Editing a minibinder against a FecR family protein

The starting design is a 75-residue minibinder, modelled with its first strand lying along a strand of its target, a FecR family protein from Burkholderiales. All structures and binding outcomes here come from a model's assessment of the interface, not from experiment.

Target: MRLLAGSAFFAVARDTERPFMVQAADVQVTVLGTRFEVALEDDAVLVAVDAGRVQVRDGSGARHALGAGQMLRLAPGQTAAVQTVAAVAAWREGWLDFQNTPLAEVARRLERYSLQPLRVEPDAAALPVLGRVRIAAAQGWLRMLPRTLPVSVQEEEQDPGTGRTLVIRRRS

Starting design: GNIIDLDQVEEVSFNHGGKILRYKKGEGFQINSEFVKRAELKEDENLLILYFKDGDKVVLKGDKDVLKKIYKEVQ

Co-folded model of the target and the binder:
Amino acid sequence: MRLLAGSAFFAVARDTERPFMVQAADVQVTVLGTRFEVALEDDAVLVAVDAGRVQVRDGSGARHALGAGQMLRLAPGQTAAVQTVAAVAAWREGWLDFQNTPLAEVARRLERYSLQPLRVEPDAAALPVLGRVRIAAAQGWLRMLPRTLPVSVQEEEQDPGTGRTLVIRRRS
Amino acid sequence: GNIIDLDQVEEVSFNHGGKILRYKKGEGFQINSEFVKRAELKEDENLLILYFKDGDKVVLKGDKDVLKKIYKEVQ
């Protein structure tokens, strides 16, 4: 099976005679009976395990083993490191989970579910976000960011007649 | 990516640009149909192609009767 874009969650019945394989970019994920997510996000491949174990072979041929509650992010020019993850594929239940996620990436992920464009200015882009966001409440959550982060949130017209963008800036 | 084999999974969920597809063996298939432009059932190949309004597509592979049920649900 090959994933070309987006995210996929799989629950695979255990069968040591029939391995299940997912190819995403140059990354290969092999399982024998696992609940897991594979995502293509920009130039990175993310693999997260809910239950069972996976073997990940990256583009260099290096192998990584992941078990339940673990994730791996593979990006060009970056060292791969296994991390813990609180929830796997939470979007299936209407949530996005952020674990010290840069605000710029948070905005990009939320924009996929919103009709309103989002822009994060460079001075706010690296601010870390921790927590869960209900996808259905994402717009309200964004407008409340100044209560939890040193930012301002304003609607601005980028081009005449094109609608309004939600712009997030660092607040001194 | 473009081909999801339903025969090897108890459950699959796919999310591409906010387009969420869910399949559970024995429970069926769920999609927000407002994203679907059209569907093409290739019975002799055991394939179902979903074309989205943004130009993307997903190919489902699996049992003919399962694919026919999904095809009817997205019409």
């Amino acid at each position: 099976m090959r994933l070309l874009a987006g995210s996929a969650f799989f629950a695979v019945a255990r069968d040591t005679e029939r391995p299940f394989m997912v190819q995403a970019a140059d990354v290969q994920v092999t399982v024998l009976g696992t609940r897991f997510e594979v995502a293509l996000e920009d130039d990175a491949v993310l693999v997260a395990v809910d239950a069972g174990r996976v073997q990940v072979r990256d583009g260099s041929g290096a192998r990584h083993a992941l078990g339940a509650g673990q994730m791996l992010r593979l990006a060009p020019g970056q060292t791969a490191a296994v991390q813990t993850v609180a929830a796997v594929a939470a979007w299936r239940e209407g949530w996005l989970d952020f674990q010290n996620t840069p605000l710029a990436e948070v905005a990009r992920r939320l924009e996929r579910y919103s009709l309103q464009p989002l822009r994060v200015e460079p001075d706010a882009a690296a601010l870390p976000v921790l927590g869960r966001v209900r996808i259905a409440a994402a717009q309200g959550w964004l407008r409340m960011l100044p209560r939890t982060l040193p930012v301002s949130v304003q609607e601005e017209e980028q081009d005449p007649g094109t609608g309004r963008t939600l712009v997030i800036r660092r607040r001194s | 990516g473009n081909i999801i084999d339903l025969d090897q999974v108890e459950e699959v969920s796919f999310n591409h640009g906010g387009k969420i597809l869910r399949y559970k063996k024995g429970e069926g298939f769920q999609i927000n149909s407002e994203f679907v432009k059209r569907a093409e059932l290739k019975e002799d190949e055991n394939l179902l192609i979903l074309y989205f309004k943004d130009g993307d597509k997903v190919v489902l592979k699996g049992d003919k009767d399962v694919l026919k049920k999904i095809y009817k649900e997205v019409q």

The binder's first strand, positions 10 to 16, makes backbone hydrogen bonds with target Ser7, Phe9 and Ala11. The loop before it touches target Leu4 and Phe20, while Ile20 and Arg22 on the second strand meet the target's helical Trp91 and Arg92. Edits always refer to the binder, and each design is built on the baseline, the best so far.

What happens with p.Gln8Tyr, p.Glu10Lys, p.Phe14Asn and p.Arg22Lys?

Result: Predicted affinity falls sharply. The model cannot place this binder reliably, so there are no new contacts to inspect. Trading Phe14, which rests on target Leu3, for polar asparagine may contribute, as may reversing the charge at position 10.

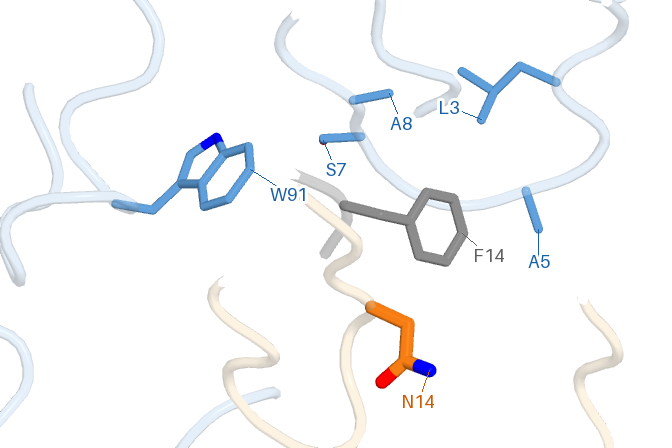
p.Phe14Asn, overlaid on the earlier pose near target Leu3 and Trp91, with the old side chain gray, the new one orange and target residues blue. Each close-up shows one of several predicted models, with close polar atoms joined by dashes; the description keeps to bonds found in a majority of the models.

How do p.Ile3Gln, p.Gln8Trp, p.Val9Trp and p.Ser13Tyr fare?

Result: The modelled interface deteriorates. Trp9 reaches more of the target's hydrophobic surface, but Tyr13 gives up serine's hydrogen bond to target Arg92. That arginine also loses its salt bridge with binder Glu11 and its backbone bond with Arg22, suggesting that tyrosine crowds the site.

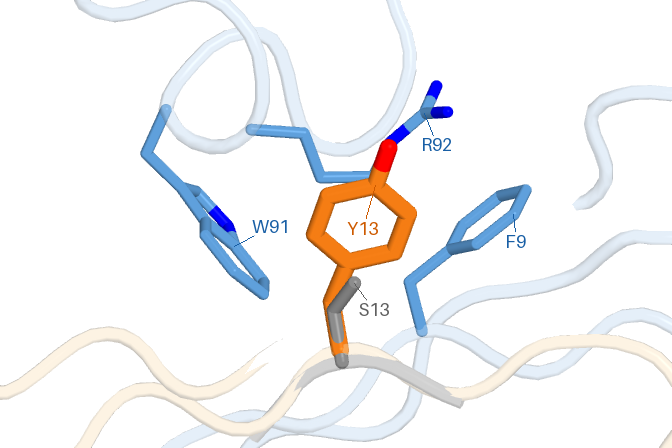
p.Ser13Tyr beside target Phe9, Trp91 and Arg92.

What about p.Asn2Asp, p.Ser13Ala, p.Phe14Ile and p.His16Leu?

Result: Predicted affinity rises, and all four edits enter the baseline. Ala13 still nestles against target Trp91 and Arg92, so serine's hydroxyl looks dispensable. Asp2 hydrogen-bonds to the backbone of target Leu4 and Ala5, and binder Ile3 and Ile4 engage target Arg2 and Met1. Leu16 keeps histidine's contact with target Ala5, while Ile14 only grazes the surface. No single edit can take the credit.

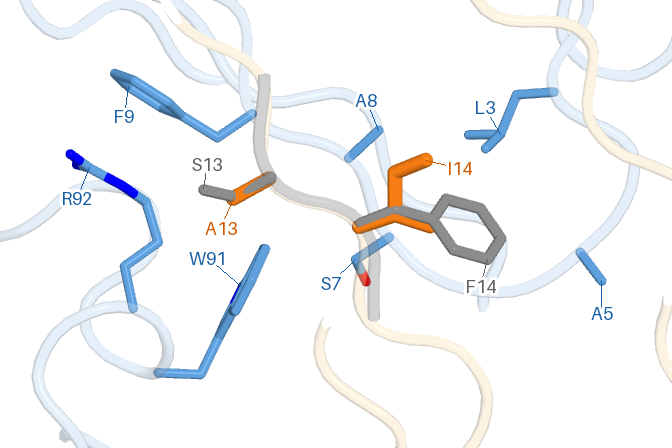
p.Ser13Ala and p.Phe14Ile near target Leu3, Phe9, Trp91 and Arg92.

What comes of p.Asp2Glu, p.Ile3Ala, p.Ile4Ala and p.Val9Leu?

Result: By the model, this design is less likely to bind. The longer Glu2 shifts from target Leu4 and Ala5 to Met1, and Ala3 loses the backbone bond to target Arg2. Leu9 adds contact with target Phe10 and Val12, apparently too little to offset the changes earlier in the loop.

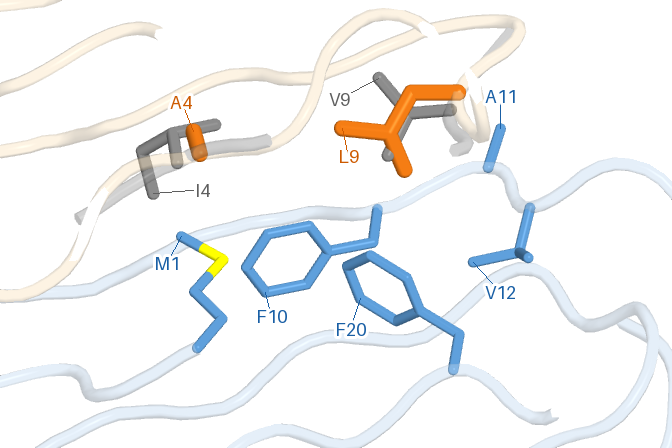
p.Val9Leu and p.Ile4Ala with target Met1, Phe10, Val12 and Phe20.

Where do p.Asp5Glu, p.Glu10Tyr, p.Glu11Asn and p.Ile14Leu lead?

Result: Predicted affinity drops. Glu5, Tyr10 and Leu14 each gain contact, but neutral Asn11 loses glutamate's salt bridges to target Arg35 and Arg92. The strand stays paired there, so the missing charge is a plausible cause.

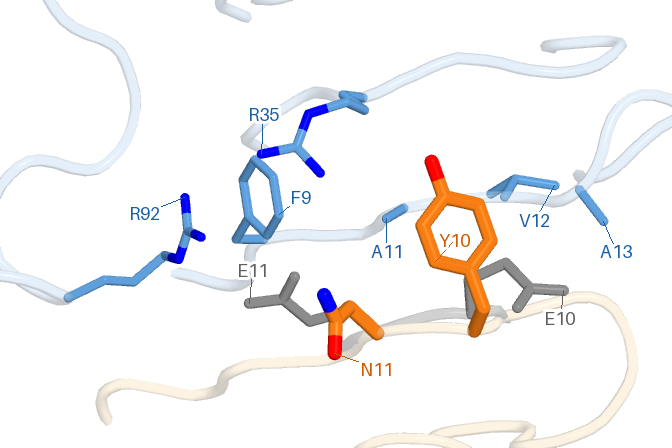
p.Glu11Asn and p.Glu10Tyr near target Ala11, Arg35 and Arg92.

What do p.Val12Glu and p.Ala13Gly do?

Result: The modelled interface deteriorates badly. Glycine lacks the methyl group that sits against target Trp91 and Arg92, and its flexibility generally destabilizes strands. Glu12 still touches target Phe10, but puts a charge beside a hydrophobic ring. Either could be costly.

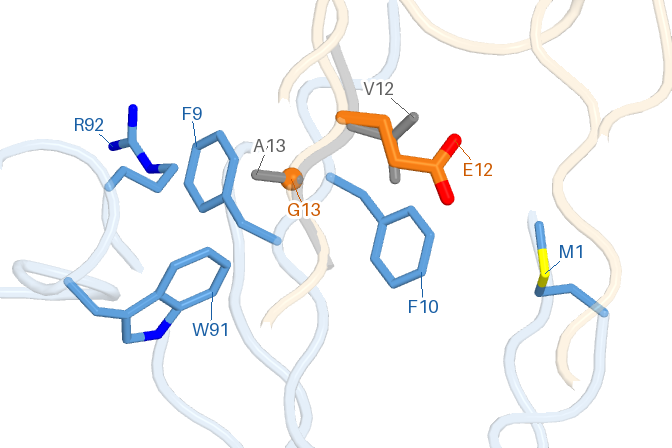
p.Ala13Gly and p.Val12Glu beside target Phe10, Trp91 and Arg92.

How does the model judge p.Val9Thr, p.Glu11Ser, p.Ile14Ala and p.Asn15Glu?

Result: The binder becomes less likely to bind. Glu15 gains a salt bridge with target Arg112 but loses asparagine's hydrogen bond to target Tyr113, and Ser11 forfeits the bridges to target Arg35 and Arg92. This seems a poor trade, as Thr9 and Ala14 leave their contacts much the same.

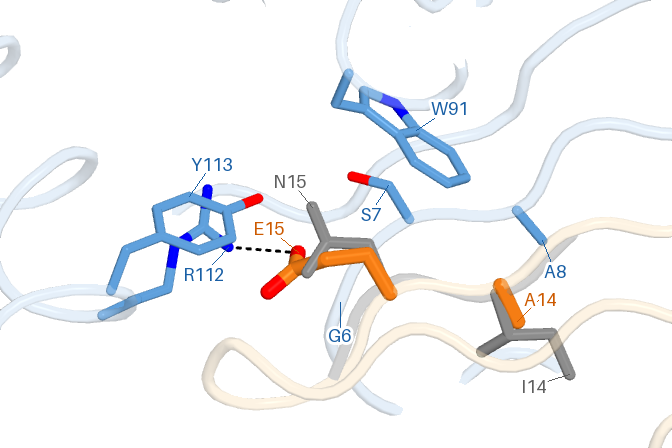
p.Asn15Glu and p.Ile14Ala near target Trp91, Arg112 and Tyr113.

What follows from p.Asp2Ile and p.Ile14Phe?

Result: Predicted affinity falls. The restored Phe14 touches target Met1, Ala8 and Phe10, but Ile2 has no polar side chain to bond with the target's backbone. Binder Ile3 and Leu16 also lose their holds on target Arg2 and Ala5, so the ring may be rearranging the target's opening loop.

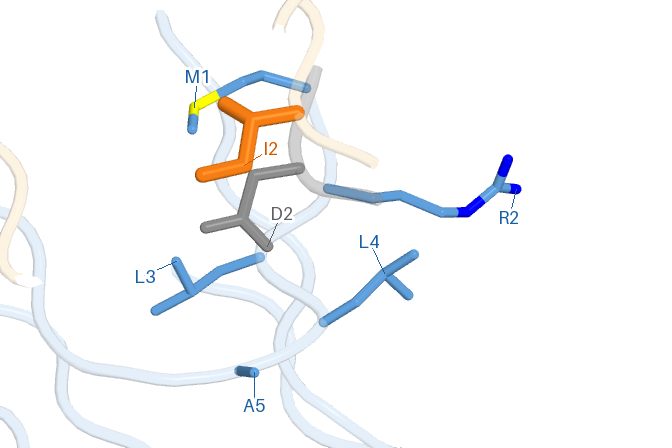
p.Asp2Ile against target Leu3, Leu4 and Ala5.

How do p.Val12Tyr and p.Arg22Gln turn out?

Result: The modelled interface improves, and both edits join the baseline. Tyr12 replaces valine against target Phe10, offering ring-to-ring contact, and binder Ile4 now reaches Phe10 too. Gln22 keeps the bond to the backbone of target Arg92 while removing a positive charge beside it, which may ease repulsion. The gain comes despite Asp2 losing its hydrogen bonds, so those appear optional.

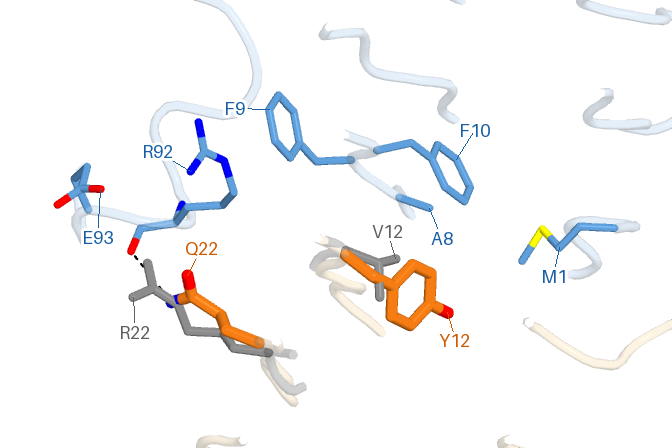
p.Val12Tyr and p.Arg22Gln beside target Phe10 and Arg92.

What is the effect of p.Gly1Leu and p.Gly17Glu?

Result: The model rates binding as less likely. Both loop positions stay peripheral, with Leu1 brushing target Leu4 and Glu17 forming no salt bridge to nearby target Arg112. Binder Ile4 slips off target Phe10 and Leu16 off target Ala5, for reasons the contacts leave unclear.

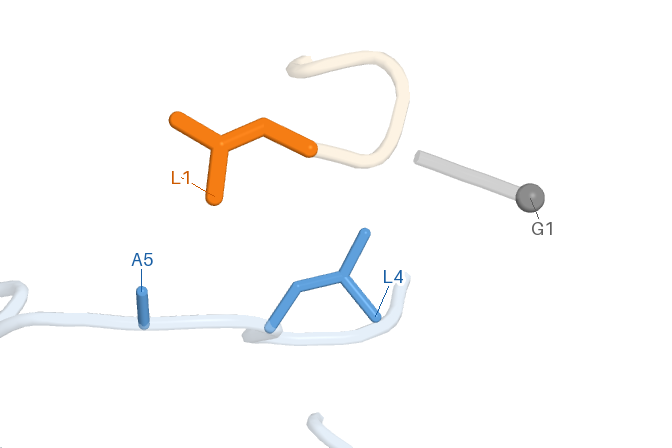
p.Gly1Leu near target Leu4 and Ala5, with the old binder overlaid on the new pose.

What happens with p.Ile4Leu, p.Ala13Gly, p.Asn15Leu and p.Gly17Lys?

Result: Predicted affinity falls steeply. Gly13 again leaves target Trp91 and Arg92 without its side-chain contact, and Leu15 cannot hydrogen-bond to target Tyr113. Leu4 largely lets go of target Met1, Phe10 and Phe20. Two large losses involving Gly13 make it a suspect, though it is never tested alone.

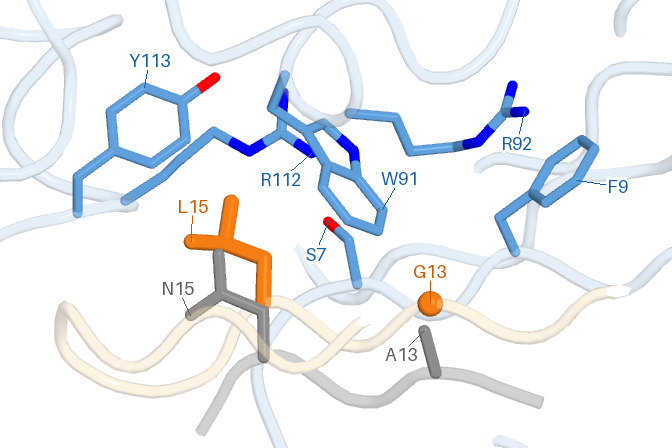
p.Asn15Leu and p.Ala13Gly near target Trp91, Arg92 and Tyr113.

What about p.Glu10Ile and p.Tyr12Ile?

Result: The modelled interface deteriorates greatly. Both isoleucines keep their predecessors' partners, target Ala11 and Ala13 for position 10 and target Phe10 for position 12. Binder Ile4 loses Phe10, perhaps for want of tyrosine's support, but the contacts do not explain so large a fall.

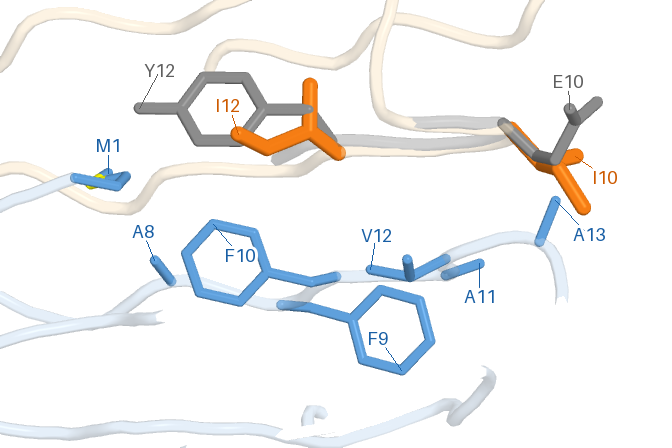
p.Glu10Ile and p.Tyr12Ile along target Phe10, Ala11 and Ala13.

How do p.Glu11Gln, p.Ala13Val, p.Leu16Glu and p.Ile20Tyr fare?

Result: The design is far less likely to bind, by the model, which finds no dependable pose. Gln11 removes the charge facing target Arg35 and Arg92, Val13 and Tyr20 may crowd target Trp91, and Glu16 puts a charge where leucine meets target Ala5. These remain guesses from the baseline's structure.

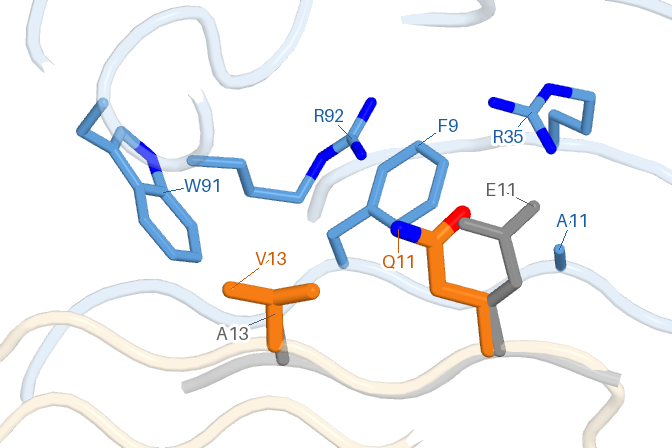
p.Glu11Gln and p.Ala13Val, overlaid on the earlier pose near target Arg35, Trp91 and Arg92.

What comes of p.Tyr12Ile and p.Ile14Met?

Result: Predicted affinity declines. Met14 settles on target Ala8 and Ile12 touches target Met1 and Phe10, yet binder Ile4 again loses Phe10. Both designs with Ile12 fall behind, consistent with a preference for the aromatic ring.

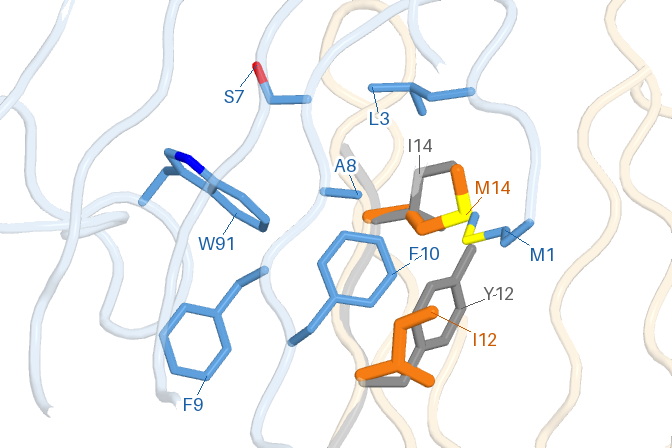
p.Tyr12Ile and p.Ile14Met near target Met1, Ala8 and Phe10.

What do p.Gln8Trp, p.Val9Phe, p.Glu10Met and p.Glu11Tyr do?

Result: The modelled interface deteriorates. Trp8 and Phe9 spread further around target Phe20, but Met10 loses the packing against target Ala11 and Ala13. Tyr11 touches target Arg92 without replacing the salt bridges to it and Arg35. Added hydrophobic contact again seems unable to make up for that charge.

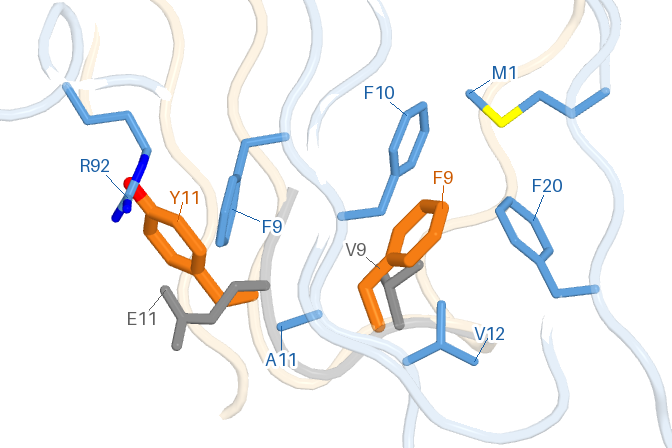
p.Glu11Tyr and p.Val9Phe with target Phe9, Phe10, Phe20 and Arg92.

The best design overall carries p.Asn2Asp, p.Val12Tyr, p.Ser13Ala, p.Phe14Ile, p.His16Leu and p.Arg22Gln. Its predicted affinity is far above the starting design's, and the model is confident in its interface.

Final design: GDIIDLDQVEEYAINLGGKILQYKKGEGFQINSEFVKRAELKEDENLLILYFKDGDKVVLKGDKDVLKKIYKEVQ

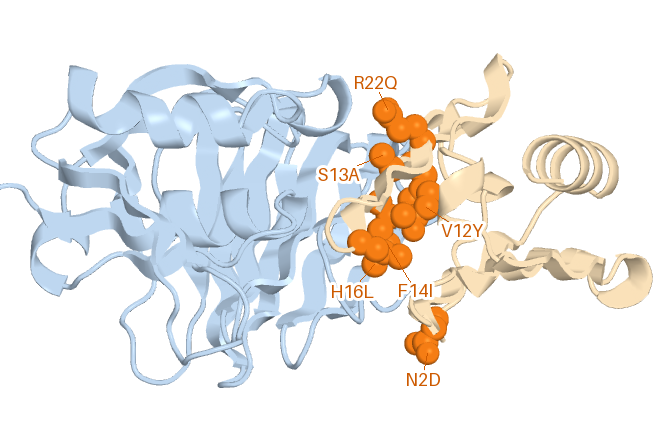
The final complex, with the target pale blue, the binder pale orange and side chains that differ from the start as orange spheres.

The predictions favor a binder strand paired with target Ser7 to Ala11, though edits come in groups and each positional preference is an inference. Along that strand they favor Glu10 beside target Ala13, acidic Glu11 for target Arg35 and Arg92, aromatic Tyr12 on target Phe10, small Ala13 against target Trp91 and Arg92, and polar Asn15 for target Tyr113. Around this core, modest hydrophobic side chains suit binder positions 4, 9, 14, 16 and 20, and neutral Gln22 suits the approach to target Arg92.

The predictions disfavor removing the charge at binder position 10 or 11, glycine or anything bulky at 13, and glutamate or isoleucine at 12. Designs with larger side chains at 8 and 9 also fall behind, even when they touch more of the target.